A binder for this site on an S24 family peptidase from Klebsiella had to cover a nonpolar stretch of β-strands while accommodating the charged and polar groups around it. Burying the first is generally favorable, whereas burying the second costs hydration that new interactions must repay. All structures and outcomes here were predicted computationally, and none was measured in a laboratory.

Target sequence: MNTGGEHEAKVQSRNSASDTFRVDVLDLTVSAGPGIINNEFIEVLRSVEYSESDARQMFNGRKADQIRIINVRGDSMSGTIEPGDLLFVDISVQRFDGDGIYAFLYDETAHVKRLQMMKDKLIVISDNKTYVPWEPIEKDEMNRVFVFGKVIGSMPQTYRKHG

Starting binder: NNIEDLLKIFLRLAKKGDYPTMIMVAMILIVRVKEDPDISEEEKEKLIKLFEKVIEKLQEKVKEEKKQ

Backbone model:
Amino acid sequence: MNTGGEHEAKVQSRNSASDTFRVDVLDLTVSAGPGIINNEFIEVLRSVEYSESDARQMFNGRKADQIRIINVRGDSMSGTIEPGDLLFVDISVQRFDGDGIYAFLYDETAHVKRLQMMKDKLIVISDNKTYVPWEPIEKDEMNRVFVFGKVIGSMPQTYRKHG
Amino acid sequence: NNIEDLLKIFLRLAKKGDYPTMIMVAMILIVRVKEDPDISEEEKEKLIKLFEKVIEKLQEKVKEEKKQ
């Protein structure tokens, strides 16, 4: 009846069931230019757990299943998001939802850029000033934009070697 | 429609072997299927499970390429 066959490893493994906020990590490549197969991933999909306190502060009440973590390569958002940073993306946002930073697909390539709406044009901005802004995406071309989600935060993942 | 366009994009990415971008497209498809009022709940479940299996296989391919 109560023959649980309790294992020591199971008892000691974790006590984080209700105290944790688990976020899935997606290892996505942001490549420059069509037709190039680019395998610039840092990590394969995994889960990261945050305390409820940290999650509330970082995710502002969003549920865990609304958030994905992605890696960024490329420096077009430098000054705001550096290469190698982890990006926290709200995937419940599937369309332009106000000015902000988005992860999206355009012409079959994944991008992370700042988006702004100007009347009937979507303005695509690289925060790194050495990059030229895209030609505005006209209203009749906006169906070529597929939003993955809105970036709500980022975290540096930099190891510094001192010897 | 949006889902059909994404499926066409998915297939073109498959020809290129761009597995990471295919994962992103599949994740977008899951959300779009959940939101589509014209898809029955039974069909939604089937499609989402299919895309989840596809994502798992693509993740395995990404892992294999990193080991090589």

The binder was a 68-residue, three-helix miniprotein. Its second helix lay across target Leu28, Leu105, Phe146 and Phe148, its first reached Phe146 and Glu108, and its third met Asp27. Each variant was compared with its parent, the best design up to that point.

## Variant 1: position 35

Valine in place of Glu35 likely left complex formation unaffected. The glutamate, on the second helix, had only grazed target Gln94 and Arg95, and valine found no steady partner, so little seemed to be at stake. The parent was retained.

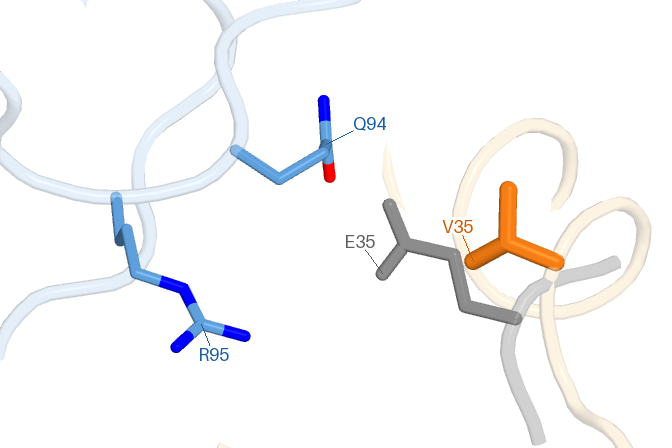
Valine in place of Glu35 near target Gln94 and Arg95, with the old side chain gray, the new one orange and target residues blue. Throughout, dashed lines are the polar contacts of just the one model drawn; some don't hold up in repeat predictions, and the text doesn't count them.

## Variant 2: positions 1 and 28

Glutamine in place of Asn1, with methionine in place of Ile28, increased the binder's predicted affinity. Asn1 had lacked a steady contact, whereas the longer glutamine hydrogen-bonded to the backbone of target Met142 and Val145 and lay against Phe146. The flexible methionine kept isoleucine's contacts with Phe146 and Phe148 and added Leu105, which binder Ile9 released as the pose shifted. Either swap could have helped, and both were carried forward.

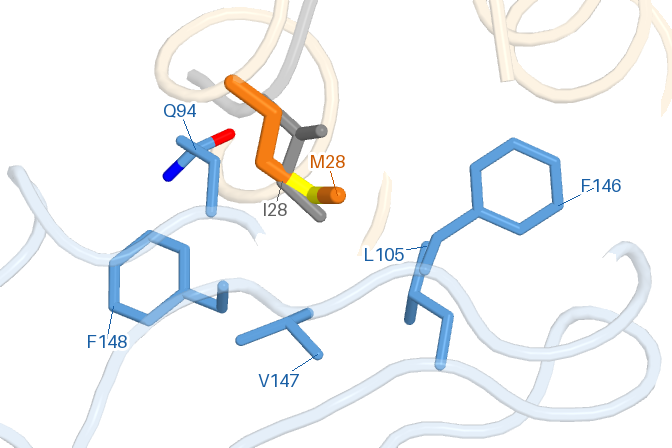
Methionine in place of Ile28, with target Leu105, Phe146 and Phe148.

## Variant 3: position 1

With methionine in place of Gln1, the computed affinity fell. Methionine still touched target Phe146 but lost the backbone hydrogen bonds, suggesting that an amide suited this spot better than a nonpolar chain. Glutamine stayed.

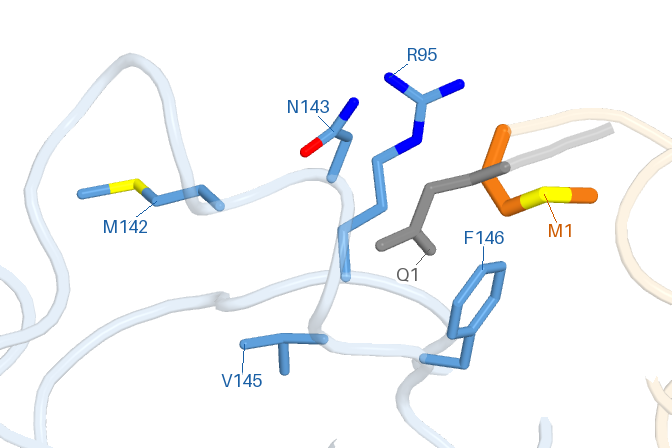
Methionine in place of Gln1, with target Met142, Val145 and Phe146.

## Variant 4: positions 21 and 66

Asparagine in place of Thr21, with arginine in place of Lys66, likely disfavored complex formation. Both original residues had been marginal to the interface, and asparagine remained so. Arginine formed a salt bridge with target Asp27 and a hydrogen bond to Thr29, but approached the like-charged Arg73. The pose shifted, and binder Ile9 left target Glu108. The loss could not be assigned to either swap, and neither was kept.

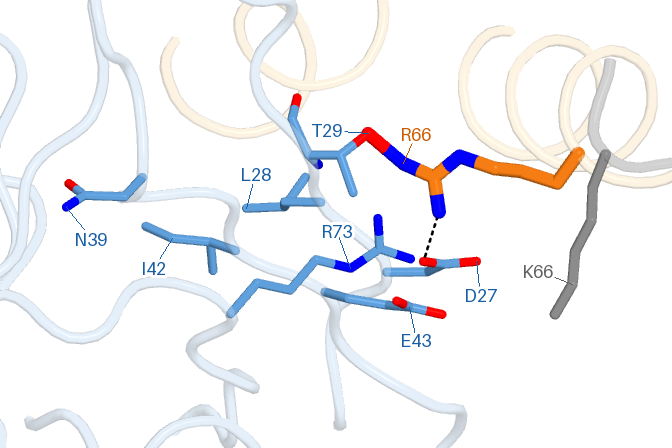
Arginine in place of Lys66, with target Asp27, Thr29 and Arg73.

## Variant 5: position 24

Leucine in place of Met24 decreased the modelled affinity. From the second helix, methionine had reached target Leu28, Leu105, Ala110 and Phe148; leucine kept only Phe148, and the binder shifted. The shorter, branched chain apparently could not fill the same space, so methionine remained.

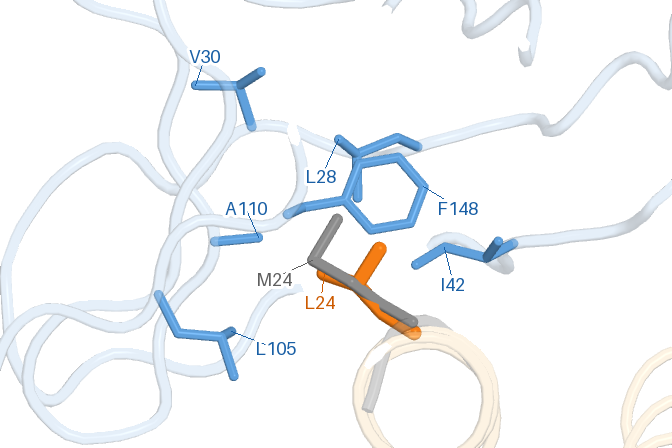
Leucine in place of Met24, with target Leu28, Leu105, Ala110 and Phe148.

## Variant 6: positions 32 and 56

With glutamine in place of Arg32 and phenylalanine in place of Glu56, the predicted affinity fell sharply. Glutamine preserved the hydrogen bond to target Gln94, and neither residue at position 56 held a steady contact. The pose moved, but these contacts did not explain the loss. Both swaps were dropped.

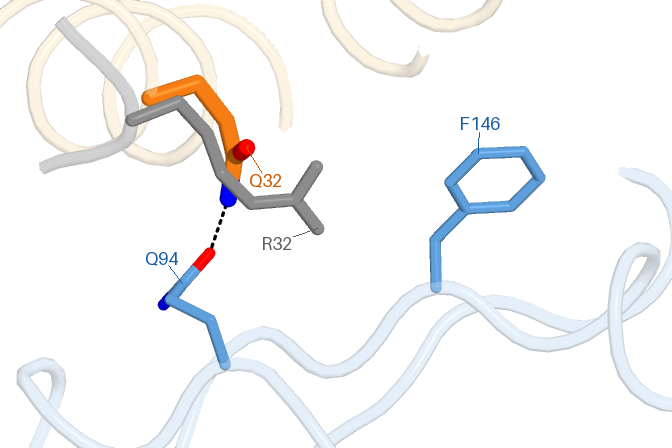
Glutamine in place of Arg32, with target Gln94 and Phe146.

## Variant 7: positions 5 and 6

Valine in place of Asp5, with tyrosine in place of Leu6, likely disfavored complex formation. Both first-helix positions rested on target Phe146 before and after, so the new side chains gained no further partner. Binder Arg32 lost its bond to target Gln94 and neared the positive Arg95, perhaps outweighing a new salt bridge from binder Lys66 to Asp27. The parent stood.

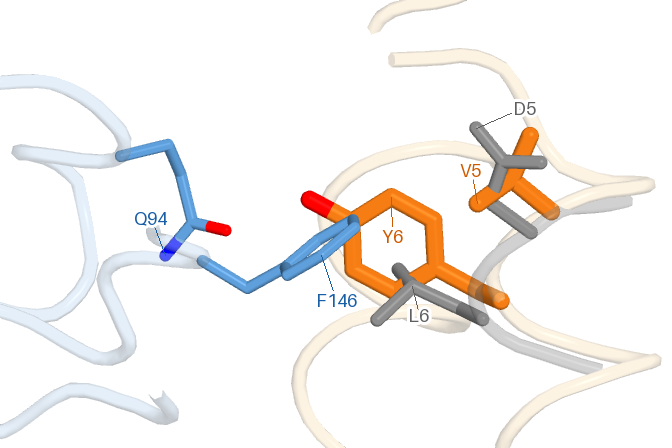
Valine in place of Asp5 and tyrosine in place of Leu6, with target Gln94 and Phe146.

## Variant 8: positions 5 and 25

Methionine in place of Asp5, with tyrosine in place of Val25, greatly decreased the predicted affinity. Aspartate had lain against target Phe146 and valine had brushed Leu105, but the variant could not be placed reliably on the target. Crowding by the tyrosine ring was one untested possibility. Neither swap was kept.

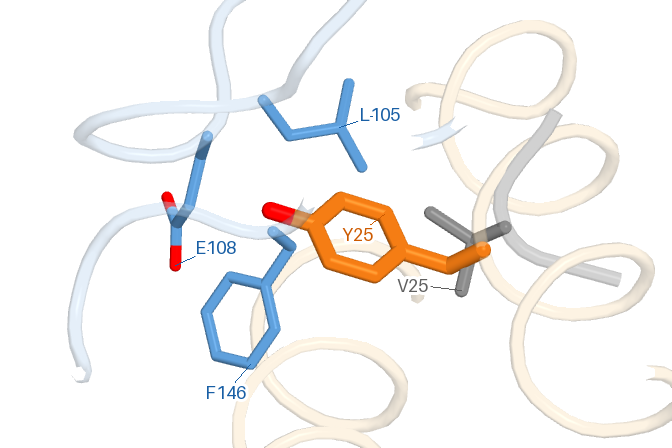
Tyrosine in place of Val25, with target Leu105, Glu108 and Phe146.

## Variant 9: positions 20 and 53

With glutamine in place of Pro20 and alanine in place of Lys53, the computed affinity rose. Proline, early in the second helix, had touched target Phe41. Glutamine, which unlike proline can donate hydrogen bonds, bonded to the backbone of target Asp27 and lay against Leu28. The pose shifted, returning binder Ile9 to target Leu105. Position 53 had no steady contact either way, although alanine might have stabilized its helix. The pair entered the new parent.

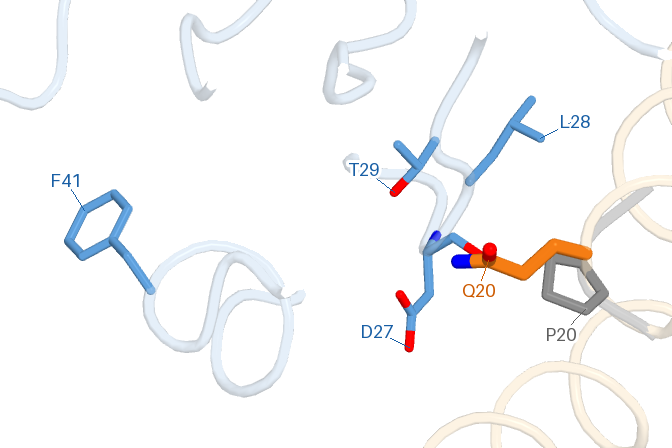
Glutamine in place of Pro20, with target Asp27, Leu28 and Phe41.

## Variant 10: positions 12 and 20

Asparagine in place of both Arg12 and Gln20 likely disfavored complex formation. At position 12, the salt bridge to target Glu108 became a neutral hydrogen bond. At position 20, the shorter amide bonded to the backbone of Thr29 instead of Asp27. Lost charge pairing or lost reach could have been responsible, and the parent was retained.

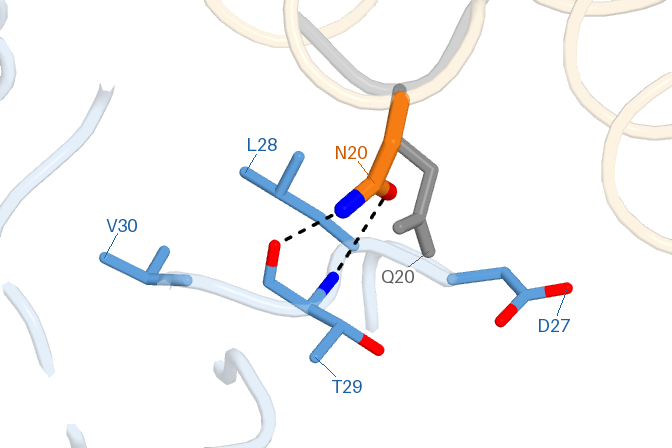
Asparagine in place of Gln20, with target Asp27, Leu28 and Thr29.

## Variant 11: positions 1 and 56

Glutamate in place of Gln1, with arginine in place of Glu56, greatly decreased the modelled affinity. Glutamate, unable to donate hydrogen bonds, lost all of glutamine's contacts along target Met142 to Phe146. In this parent Glu56 had paired with target Arg46, and reversing its charge removed that bridge. The binder shifted, and its Gln20 disengaged. Both swaps were discarded.

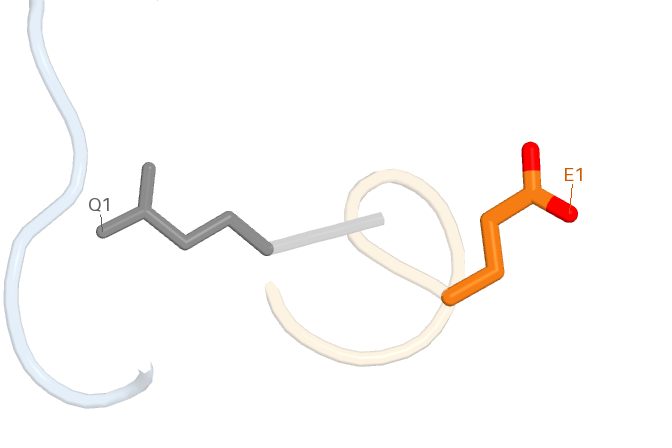
Glutamate in place of Gln1, with the old binder laid onto the new pose and no target residue near enough to draw.

## Variant 12: positions 1 and 6

With lysine in place of Gln1 and methionine in place of Leu6, the predicted affinity fell. Lysine kept the backbone bond to target Val145 but lost those to Met142 and Asn143, perhaps matching this edge less well than an amide. Methionine touched Phe146 as leucine had, while binder Asp5 lost that contact. The parent stood.

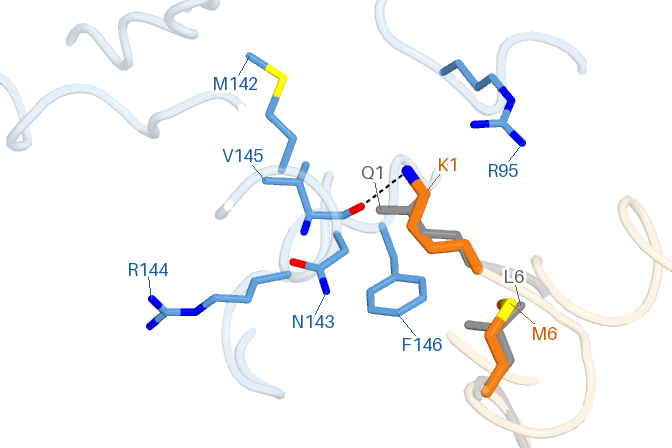
Lysine in place of Gln1 and methionine in place of Leu6, with target Met142, Asn143, Val145 and Phe146.

## Variant 13: position 66

Arginine in place of Lys66 likely favored complex formation. Lysine, near the end of the third helix, had formed a salt bridge with target Asp27 and only touched Glu43. The broader guanidinium group paired with both carboxylates, a plausible source of the gain, and binder Met24 also gained contact with target Leu105. The swap was adopted. Its different showing in variant 4 may have reflected the accompanying asparagine or the earlier parent's pose.

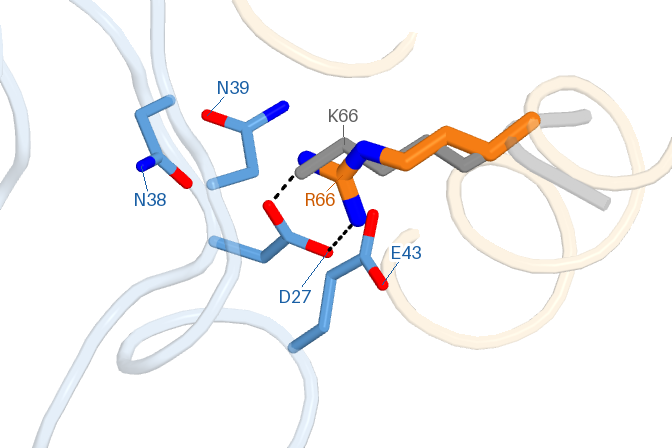
Arginine in place of Lys66, with target Asp27 and Glu43.

## Variant 14: positions 12 and 59

Glutamine in place of Arg12, with isoleucine in place of Gln59, greatly decreased the computed affinity. Position 12 still touched target Glu108 but without a salt bridge. Isoleucine, on the third helix, traded a hydrogen bond to the Asp27 backbone for nonpolar contact with Val44 and Leu45. As the pose shifted, binder Gln20 also lost its bonds to Asp27. The new packing apparently could not replace these polar links, and neither swap survived.

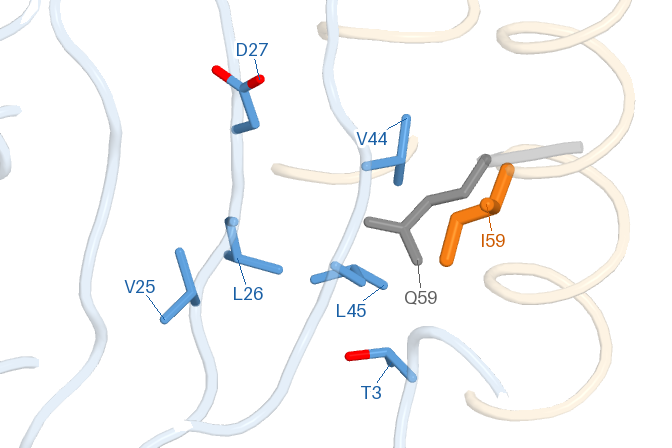
Isoleucine in place of Gln59, with target Asp27, Val44 and Leu45.

## Variant 15: position 35

With glycine in place of Glu35, the predicted affinity stayed about where it was. Only a glancing contact with target Ser92 disappeared, again suggesting a peripheral position. The parent was retained.

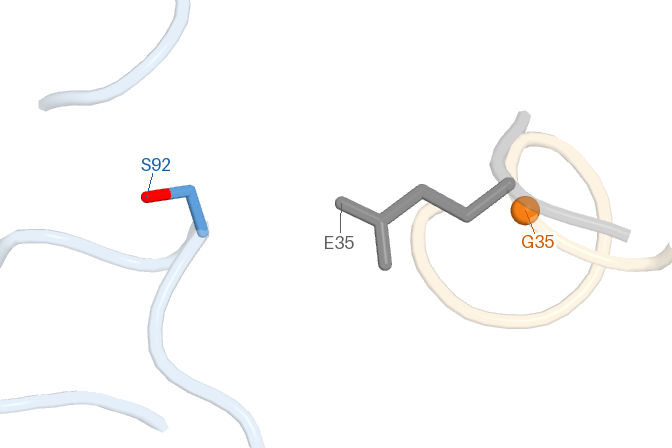
Glycine in place of Glu35, with target Ser92.

## Variant 16: position 32

Glutamate in place of Arg32 likely disfavored complex formation. It exchanged the hydrogen bond to target Gln94 for a salt bridge with Arg95, while binder Gln1 lost its bonds to the Asn143 and Val145 backbone. The new ion pair seemingly came at the expense of the neighboring fit, and arginine stayed.

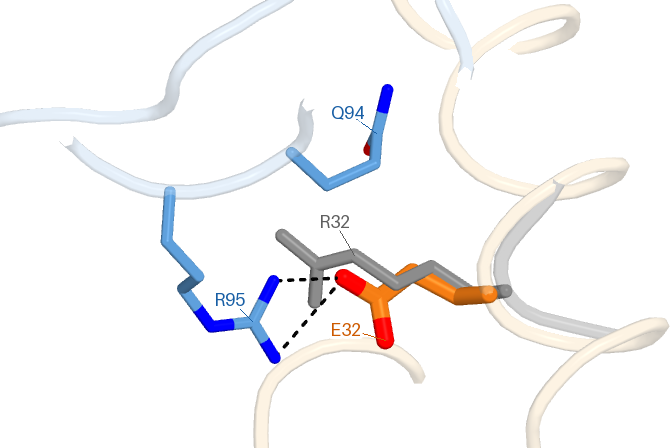
Glutamate in place of Arg32, with target Gln94 and Arg95.

## Variant 17: positions 1 and 63

Asparagine in place of Gln1, with arginine in place of Lys63, did not appreciably alter the modelled affinity. Asparagine lost glutamine's contacts. Where lysine had only skimmed the target, arginine formed a salt bridge with Asp27, though close to the positive Arg46, and binder Gln20 moved from Asp27 to the Thr29 backbone. Gains and losses may have cancelled, and the parent stood.

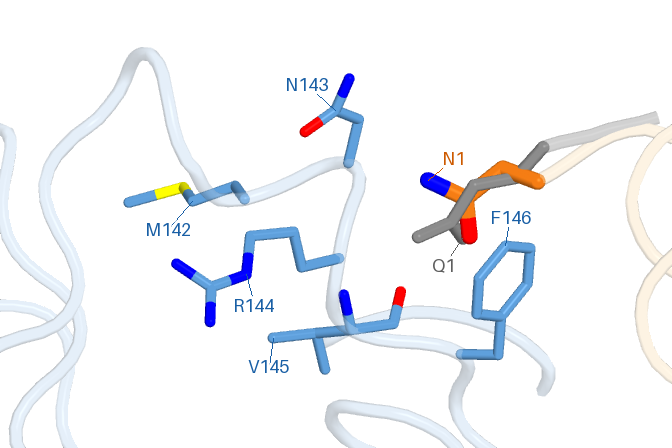
Asparagine in place of Gln1, with target Asn143, Val145 and Phe146.

## Variant 18: positions 12 and 32

With phenylalanine in place of Arg12 and tyrosine in place of Arg32, the predicted affinity fell steeply. The arginines had engaged target Glu108 and Gln94, respectively. No dependable arrangement emerged for the variant, so the effect of each ring remained unknown, and both were rejected.

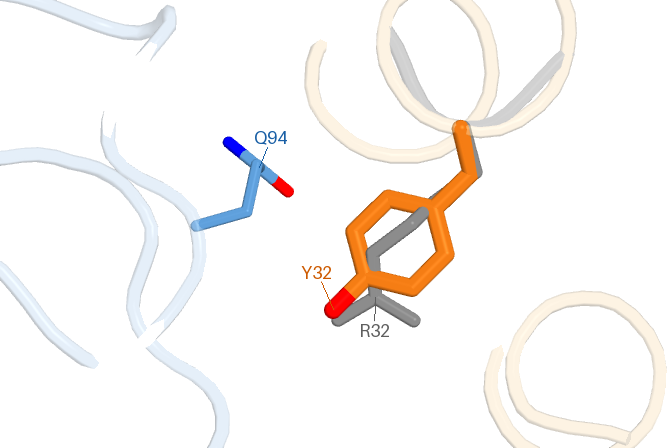
Tyrosine in place of Arg32 near target Gln94, with the variant laid onto the earlier design's pose.

## What the predictions favored

The best design was variant 13, carrying Gln1, Gln20, Met28, Ala53 and Arg66. It was predicted to bind far better than the starting design, through a confidently modelled interface.

Final binder: QNIEDLLKIFLRLAKKGDYQTMIMVAMMLIVRVKEDPDISEEEKEKLIKLFEAVIEKLQEKVKEERKQ

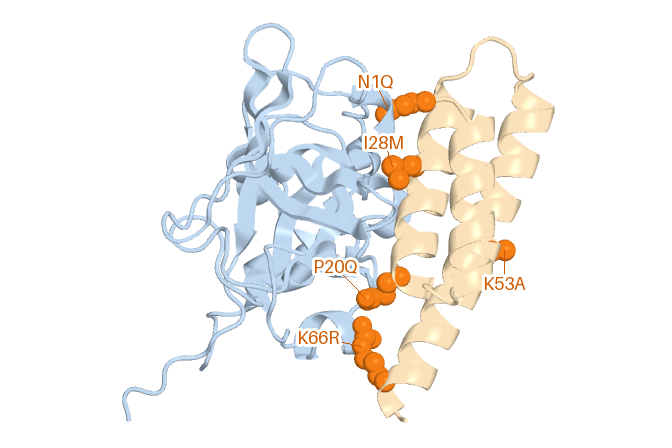
The final complex, with the target pale blue, the binder pale orange and side chains that differ from the start as orange spheres.

At the center, the predictions favored flexible nonpolar side chains. Binder Met24, Met27 and Met28, supported by Leu6 and Ile9, covered target Leu26, Leu28, Leu105, Phe146 and Phe148. Only Met24 was tested alone, and leucine served less well there.

At the rim, they favored long polar side chains: Gln1 along the target backbone at Asn143 and Val145, Gln20 and Gln59 at Asp27, and Arg32 at Gln94. Complementary charges completed the interface, with binder Arg12 and Lys16 facing Glu108, Glu56 facing Arg46, and Arg66 spanning Asp27 and Glu43. Position 35 tolerated both replacements tried.

The changes to avoid were methionine at position 1, glutamate at 32 and, on the weaker evidence of paired swaps, charge at 1, loss of charge at 12 or loss of the amide at 59. Every variant that introduced an aromatic ring also fared worse, though always alongside another swap. A new contact was not enough in itself, and the favored designs added contacts while largely preserving the rest of the interface.